# Mutations at the interface of an antibody Fv and a HigA antidote protein

The Fv covers a largely helical surface of the HigA-family addiction module antidote protein from Pseudidiomarina, where arginines and glutamines lie alongside aromatic and aliphatic side chains. All complexes described here are computed models, and all binding outcomes are predictions rather than measurements.

Target: MTKQFKPTIKRRIRHPGEIFKQQFIVRYNLKIQDAANKLHINRVQLSRFLNGHDAVTVTLARKLEVATNVSAEYWLNRQARFNLHEAQRQQHEVQAESLFG

Starting Fv: VH: DVQLQESGPSLVKPSQTLSLTCSVTGDSISYDYWSWIRKFPGNRLEYMGYVMGKEFKYYNPSLKSRISITRDTSKNQYYLDLNSVTTEDTATYYCANNEYDYWGQGTLVTVSA VL: DIVLTQSPATLSVTPGNSVSLSCRASQSINNYLHWYQQKSHESPRLLIKYASELESGIPSRFRGRGRGTRFRLSINSVETEDFGMYFCQQIKQMPDTFGGGTKLEIK

Predicted complex (target, then binder):
Amino acid sequence: MTKQFKPTIKRRIRHPGEIFKQQFIVRYNLKIQDAANKLHINRVQLSRFLNGHDAVTVTLARKLEVATNVSAEYWLNRQARFNLHEAQRQQHEVQAESLFG
Amino acid sequence: DVQLQESGPSLVKPSQTLSLTCSVTGDSISYDYWSWIRKFPGNRLEYMGYVMGKEFKYYNPSLKSRISITRDTSKNQYYLDLNSVTTEDTATYYCANNEYDYWGQGTLVTVSA
Amino acid sequence: DIVLTQSPATLSVTPGNSVSLSCRASQSINNYLHWYQQKSHESPRLLIKYASELESGIPSRFRGRGRGTRFRLSINSVETEDFGMYFCQQIKQMPDTFGGGTKLEIK
């Protein structure tokens, strides 16, 4: 069966790395290396996060909480929302059946 | 569908504290950051500040220590308190989300004796 | 603070014609600029994000372009519903700042 066309989802949900980049790196003119040092992660890891290539992990979320006073739950929730929105935007199908049907 | 609605008094006397509430439906305020913006007579817009997560806040230096933005996640509301108001604080006050794609309707607050 | 200067202050146009609105920043803001429409007695309506990204639900006749210090909002074939105020906002450096607005009115 061919994939049914769905309306284009135009609303973009920002990756938590993009949020962190704008709200902290850009707005406070921080150097990426300095931020990486304070987070106790290497520059490559931080750069991948800032560009939306790596998901926020529980460990990174907790480091972000210490560094920014923004809760780890906030960062993890934003990652989950981004992931679900991206799957919907890309129209990924899942195969599953009702447990009750 | 996220919806924001400002509420509070429409008239405040000089030297008093202006207190506004932004009520949010359709999403939890715990998982976003939320801003206050005001529009003066003459169409000048001013960014006032935001609250993000539990304790991260930003206040525009132009408001110095007069501003406080707080939240109550159990009521899904966030608040603006602006101390020691003058007639120059007369404006329409808006709340908005972090992407600026959802705004409240705005509430006009007049500061007058 | 980063100053945004919008021009012209007022733009009169006959529906069906195209217009272009200008926003100039006092220093580079890369692409960290949003465009808004605000009609009388309404809240601002986000049109364009990050200089050129069309917001969901906004007609394709709206187009943003620019980077650095010079930005433009174009409206191709203006419709009667497009009249109102237009604001740019920089979101690069706190505090966020807004331009003084351009009023788009019927000729």

Numbering is sequential along each chain. Binder residues are marked heavy or light, and unmarked residues belong to the target. Each mutant is compared with its parent, the best design so far.

## Mutant 1

Heavy N98T/E99V with light K92D replaces residues that respectively graze R14, form a salt bridge with R14 and rest on V26. Where these mutations are made, predicted affinity falls sharply. No reliable pose emerges. Valine may be too short to cover R14, although its effect is not isolated.

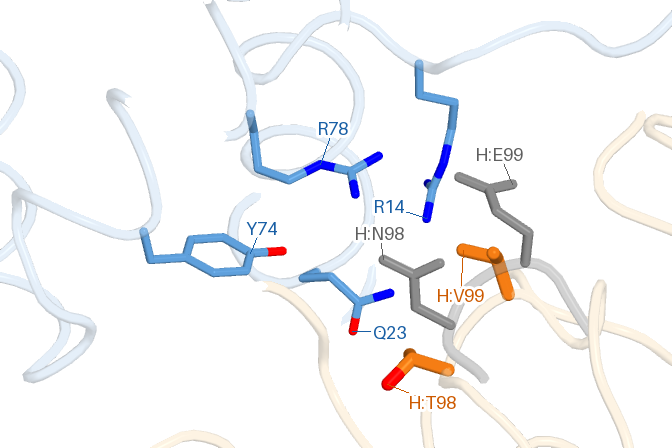
Heavy N98T/E99V overlaid on the parent's pose, with old side chains in gray, new ones in orange and target R14, Q23, Y74 and R78 in blue. In every panel, a dashed line is a polar contact in that particular model; the discussion ignores those that don't recur across predictions.

## Mutant 2

Heavy K54P with light I91V/K92R alters a lysine with no steady partner, a residue whose backbone bonds to Q22, and the V26 contact. The variant's predicted affinity is roughly maintained, and the parent stays. Light R92 hydrogen-bonds to N29 and the V26 backbone, but lost packing against R11 and R14 may offset this.

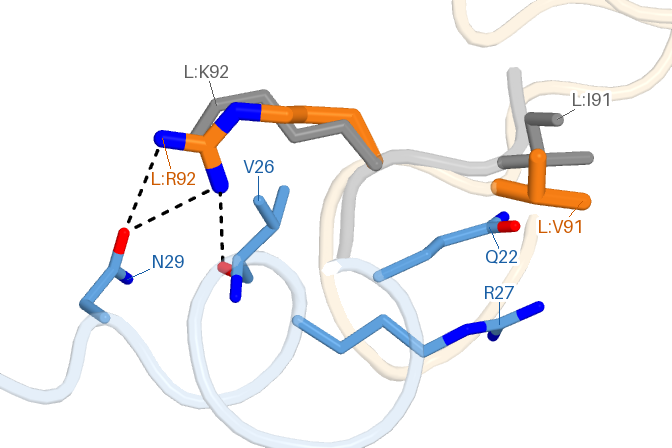
Light I91V/K92R with target Q22, V26, R27 and N29.

## Mutant 3

Heavy Y33N with light K92Y/D96E changes residues that contact Q23, V26 and R27, respectively. The combination weakens predicted binding. Both light positions keep their contacts, whereas heavy N33 only brushes Q23 and Y74, which suggests that the missing ring matters.

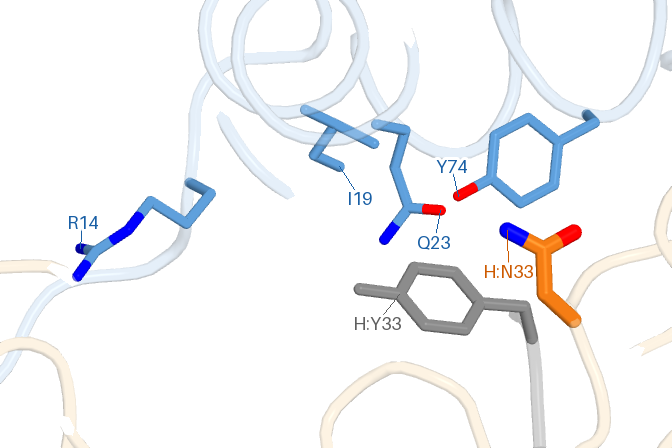
Heavy Y33N with target R14, I19, Q23 and Y74.

## Mutant 4

Heavy Y31F/Y33F removes the hydroxyls from one tyrosine lying against N77 and another hydrogen-bonded to Q23. The computed verdict is beneficial, and this mutant becomes the parent. Heavy F31 spreads over E73, Y74 and N77 and bonds to R78 through its backbone, while heavy F33 meets Y74. The less polar rings probably settle more readily around this target aromatic.

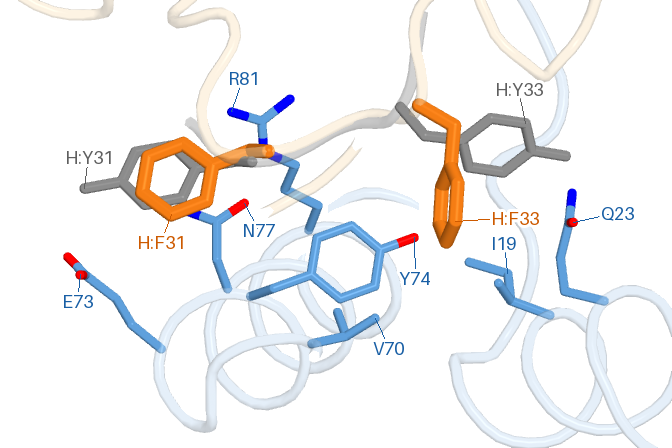
Heavy Y31F/Y33F with target Q23, E73, Y74 and N77.

## Mutant 5

Heavy F33K/Y102V with light Y50N replaces rings that contact Y74, R11 and R14, respectively. Versus the parent, this variant is predicted to be a far weaker binder. It cannot be placed with confidence. Losing three aromatics while bringing lysine to an arginine-rich surface is a plausible cause.

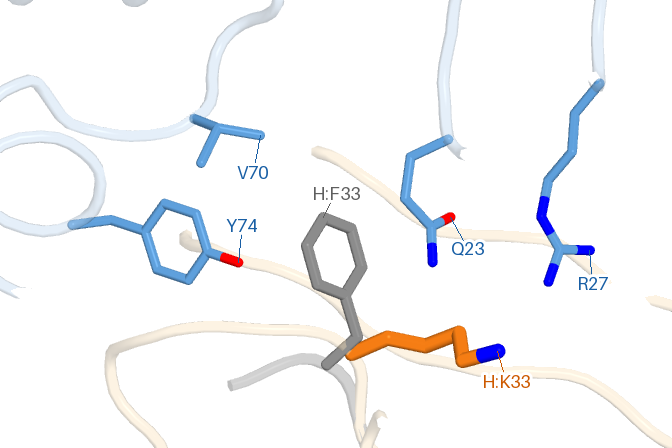
Heavy F33K overlaid on the parent's pose, with target Q23, R27, V70 and Y74.

## Mutant 6

Heavy F56H/E99W with light K92R changes a ring against F24 and V70, the glutamate paired with R14, and the lysine on V26. Where these mutations are made, predicted affinity climbs, and all three are carried forward.

The pose shifts, and heavy W99 lies across R14, E18, I19, Q22 and Q23. Heavy H56 keeps the earlier packing and adds a hydrogen bond to the T68 backbone, while light R92 bonds to N29 and the V26 backbone. Burial of the broad indole may outweigh the lost salt bridge, though the gain belongs to the whole set.

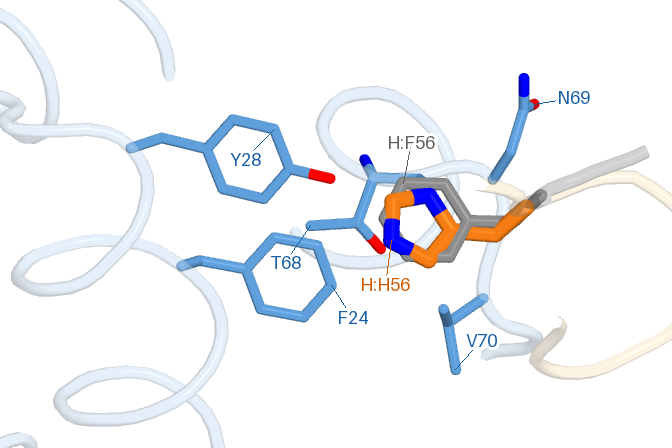
Heavy F56H with target F24, Y28, T68 and V70.

## Mutant 7

Heavy N98G/Y100G with light I91V alters an asparagine bonded to Q23 and R27, a tyrosine grazing R27, and an isoleucine against R27. The variant's predicted affinity decreases. Light V91 still meets R27, but the glycines make almost no contact and may leave the heavy CDR3 loop too flexible.

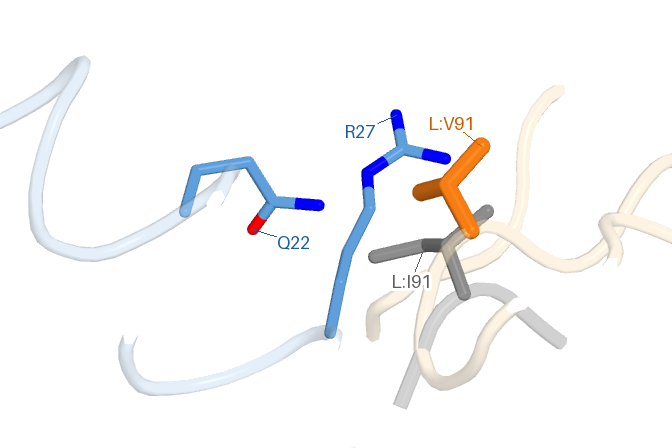
Light I91V with target Q22 and R27.

## Mutant 8

Heavy F31R with light R92S/D96Y replaces the ring on N77 and R78, the arginine bonded to V26 and N29, and the aspartate paired with R27. These mutations greatly weaken predicted binding. Modeling finds no dependable pose. Adding a positive charge near R78 and removing a negative one beside R27 probably both conflict with this basic surface.

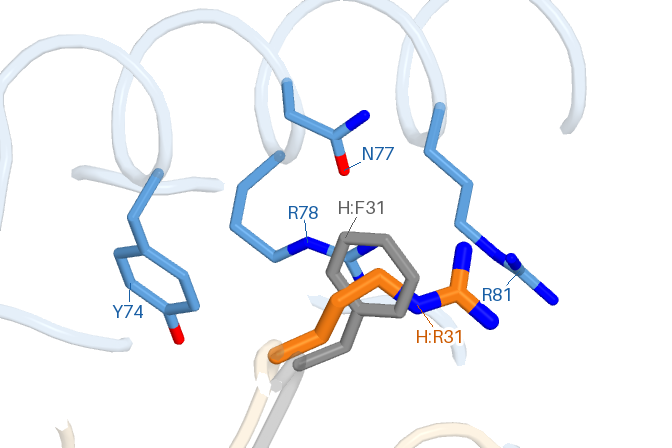
Heavy F31R overlaid on the parent's pose, with target Y74, N77, R78 and R81.

## Mutant 9

Heavy G53Q with light I91P/M94L changes a glycine without stable contacts and two residues lying against R27. The computed verdict is favorable, making this the new parent. Heavy Q53 reaches V70 and hydrogen-bonds to both the side chain and backbone of S71. The light P91 backbone bonds to Q22, and light L94 retains its hold on R27 while adding Y28. Together they probably help by engaging more of the surface.

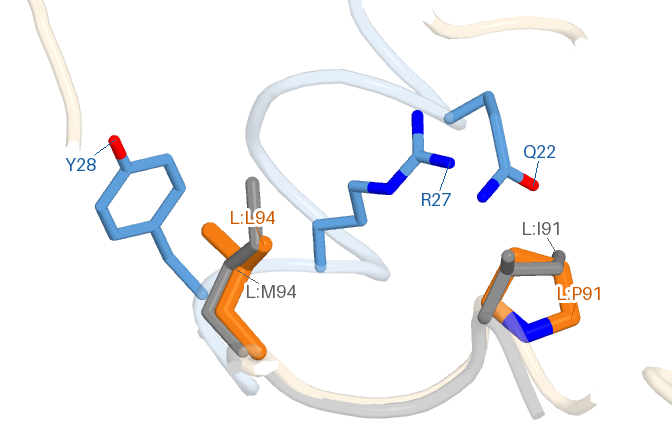
Light I91P/M94L with target Q22, R27 and Y28.

## Mutant 10

Heavy Y100V/Y102M with light R92E replaces a tyrosine skimming R27, another contacting I9 and the R12 backbone, and the arginine bonded to V26 and N29. Versus the parent, this variant is expected to bind much more weakly. Heavy V100 has no steady partner, heavy M102 lies against R11, and light E92 merely rests on V26. The lost hydrogen bonds may account for part of the drop.

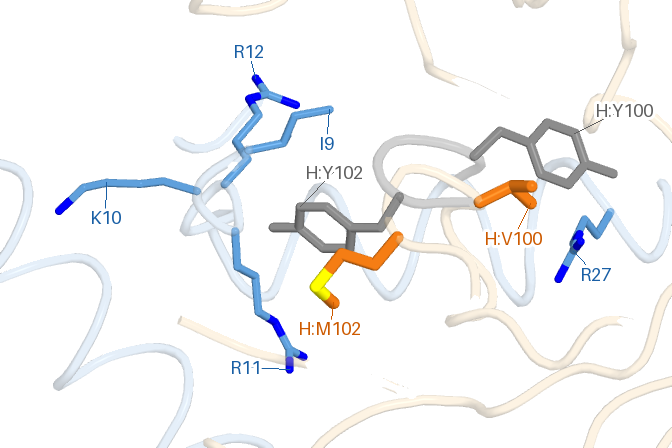
Heavy Y100V/Y102M with target I9, R11, R12 and R27.

## Mutant 11

Heavy F31Q/Y50F/W99E alters the ring on N77 and R78, a tyrosine bonded to Y28, and the tryptophan spanning R14 to Q23. Where these mutations are made, predicted affinity drops steeply. The pose shifts, heavy Q31 meets R81, and heavy F50 loses the Y28 bond. Heavy E99 regains the R14 salt bridge, which apparently cannot replace the indole's broad packing.

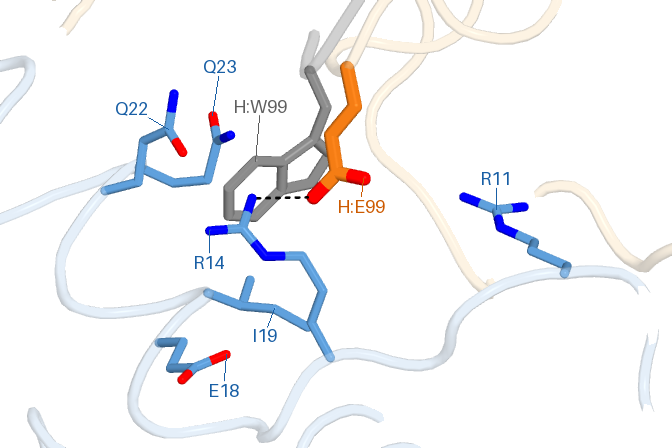
Heavy W99E with target R14, E18, I19, Q22 and Q23.

## Mutant 12

Heavy F33I with light Y32F/R92P changes the ring on I19, Q23 and F24, the tyrosine on Q22 and V26, and the arginine bonded to V26 and N29. The variant's predicted affinity decreases greatly. Light P92 touches V26 and forms a backbone bond with R27, but heavy I33 retains only Q23 and light F32 disengages. Reduced packing along this helix is the likely cost.

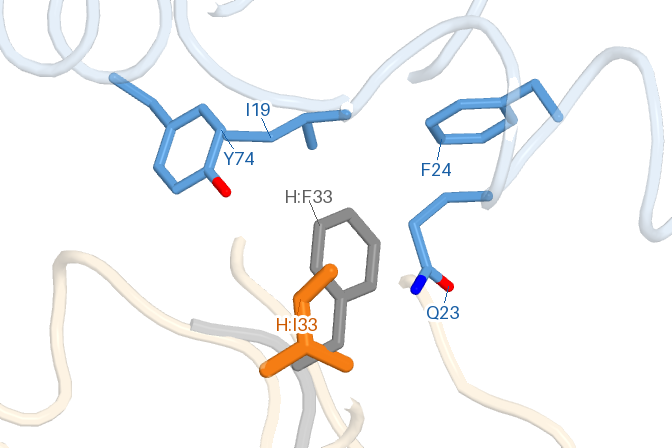
Heavy F33I with target I19, Q23, F24 and Y74.

## Mutant 13

Heavy W99L with light L94Y replaces the tryptophan spanning R14 to Q23 and the leucine on R27 and Y28. The pair markedly weakens predicted binding. Light Y94 keeps those contacts and adds a bond to Q23, but heavy L99 misses E18 and I19, and heavy D27 releases R11. Leucine appears too small for this patch, although the tyrosine may also contribute.

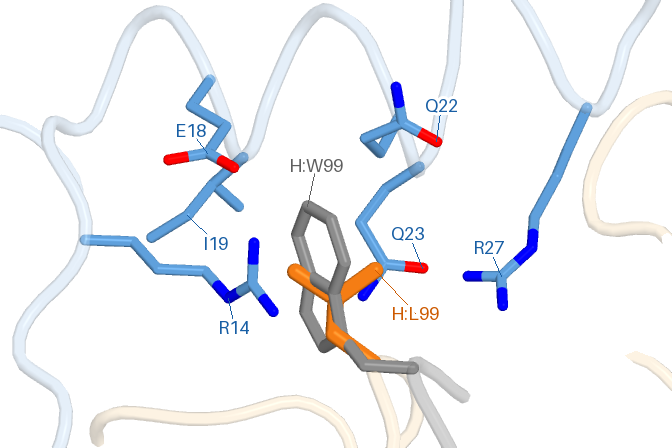
Heavy W99L with target R14, E18, I19, Q22 and Q23.

## Mutant 14

Heavy F31Q with light R92F exchanges the ring on N77 and R78 and the arginine bonded to V26 and N29. The computed verdict is essentially neutral, so the parent stays. Heavy Q31 bonds to R78 and lies against R81, while light F92 only skims V26 and R27. Either the changes offset each other or neither original side chain is essential.

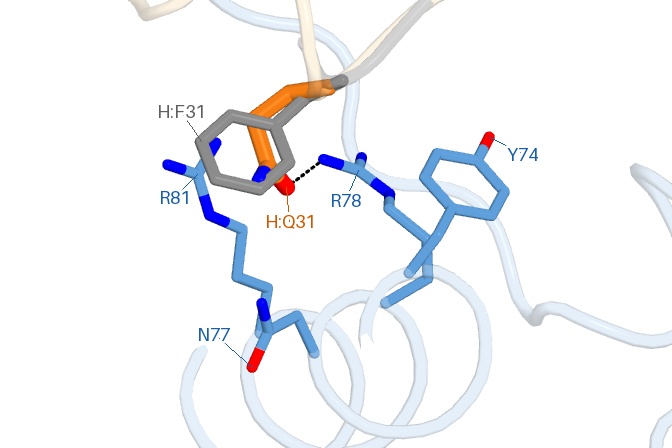
Heavy F31Q with target Y74, N77, R78 and R81.

## Mutant 15

Heavy F31Y/M52L modifies the ring on N77 and R78 and the methionine on V70 and Y74. Versus the parent, this variant is predicted to bind about equally well, and it is not adopted. Both new residues keep the same partners, suggesting that these positions accept conservative changes.

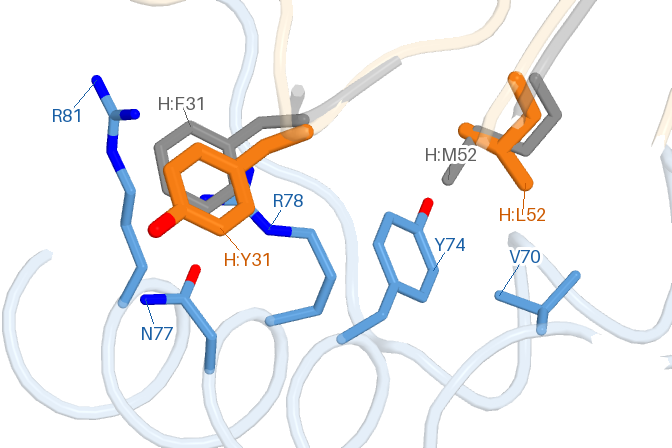
Heavy F31Y/M52L with target V70, Y74, N77 and R78.

## Mutant 16

Heavy S30W with light Y32E/D96N replaces a serine grazing Y74, the tyrosine on Q22 and V26, and the aspartate paired with R27. Where these mutations are made, predicted affinity declines. Heavy W30 covers E73, Y74 and N77, and light E32 bonds to Q22. These gains probably fail to repay the lost tyrosine packing and the salt bridges to R27 and, from light E55, to R12.

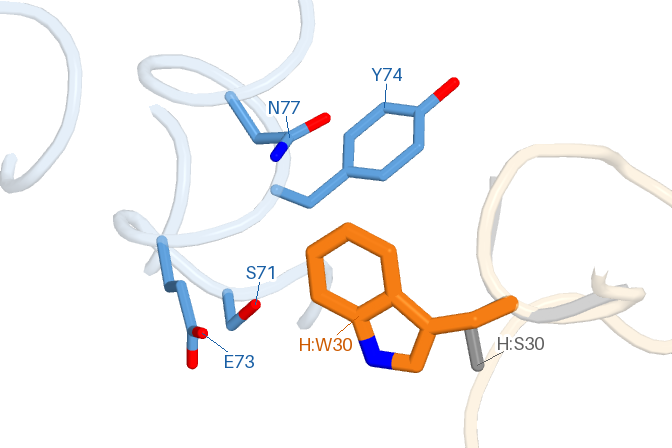
Heavy S30W with target S71, E73, Y74 and N77.

## Mutant 17

Heavy F33W with light P91T/Q93L alters the ring on I19, Q23 and F24 and residues bonded to Q22 and N29, respectively. The variant's predicted affinity decreases. Heavy W33 adds V70 and Y74, and light T91 bonds further to Q22, while light L93 and heavy H56 lose the bonds to N29 and T68. These mixed changes do not clearly explain the result.

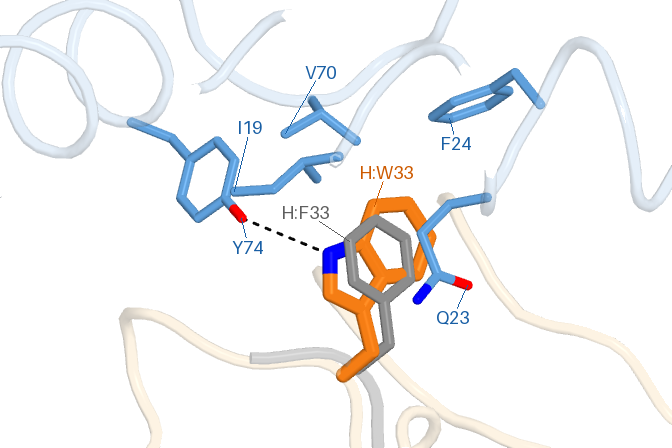
Heavy F33W with target I19, Q23, F24, V70 and Y74.

## Mutant 18

Heavy M52L/Y102V with light R92I changes the methionine on V70 and Y74, the tyrosine contacting I9 and R12, and the arginine bonded to V26 and N29. The combination weakens predicted binding. Heavy L52 keeps its partners, light I92 rests on V26 without hydrogen bonds, and heavy V102 only brushes R11. Because mutants 14 and 15 tolerate changes at the other two positions, loss of the tyrosine is the likeliest cause.

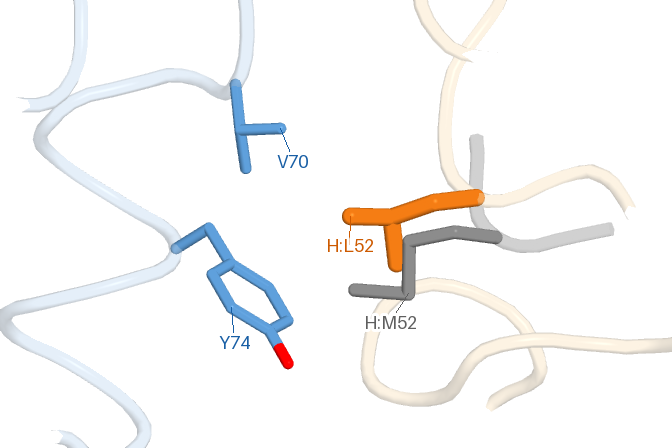
Heavy M52L with target V70 and Y74.

## Best design and interface preferences

Mutant 9 is the best design overall and is predicted to bind far better than the starting Fv, with a confidently modeled interface. It carries heavy Y31F/Y33F/G53Q/F56H/E99W and light I91P/K92R/M94L.

Final Fv: VH: DVQLQESGPSLVKPSQTLSLTCSVTGDSISFDFWSWIRKFPGNRLEYMGYVMQKEHKYYNPSLKSRISITRDTSKNQYYLDLNSVTTEDTATYYCANNWYDYWGQGTLVTVSA VL: DIVLTQSPATLSVTPGNSVSLSCRASQSINNYLHWYQQKSHESPRLLIKYASELESGIPSRFRGRGRGTRFRLSINSVETEDFGMYFCQQPRQLPDTFGGGTKLEIK

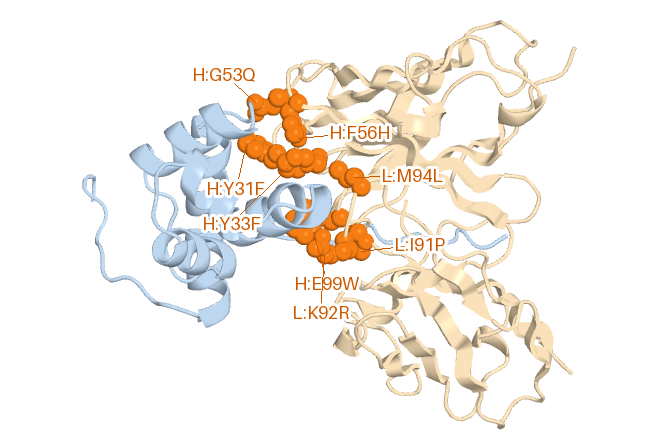
The final complex, with the target in pale blue, the binder in pale orange and side chains that differ from the start as orange spheres.

Because the mutations come in groups, preferences at single positions are inferences. The predictions favor an aromatic center, with heavy W99 across R14 and the E18–Q23 stretch, heavy F33 against I19, Q23 and F24, and light Y32 on Q22 and V26. Around it, they favor side chains that both pack and hydrogen-bond: heavy Q53 at V70 and S71, heavy H56 at F24 and T68, and heavy Y102 at I9 and R12. Light L94 suits R27 and Y28, while acids at heavy 27 and 101 and light 55 and 96 complement the target's arginines.

There is latitude at heavy 31 (F, Y or Q), heavy 52 (M or L) and light 92 (R or F). The predictions disfavor combinations that shrink heavy 33, 99 or 102, put glycines at heavy 98 and 100, place a positive charge at heavy 31 or 33, make light 92 acidic, or remove the acid facing R27.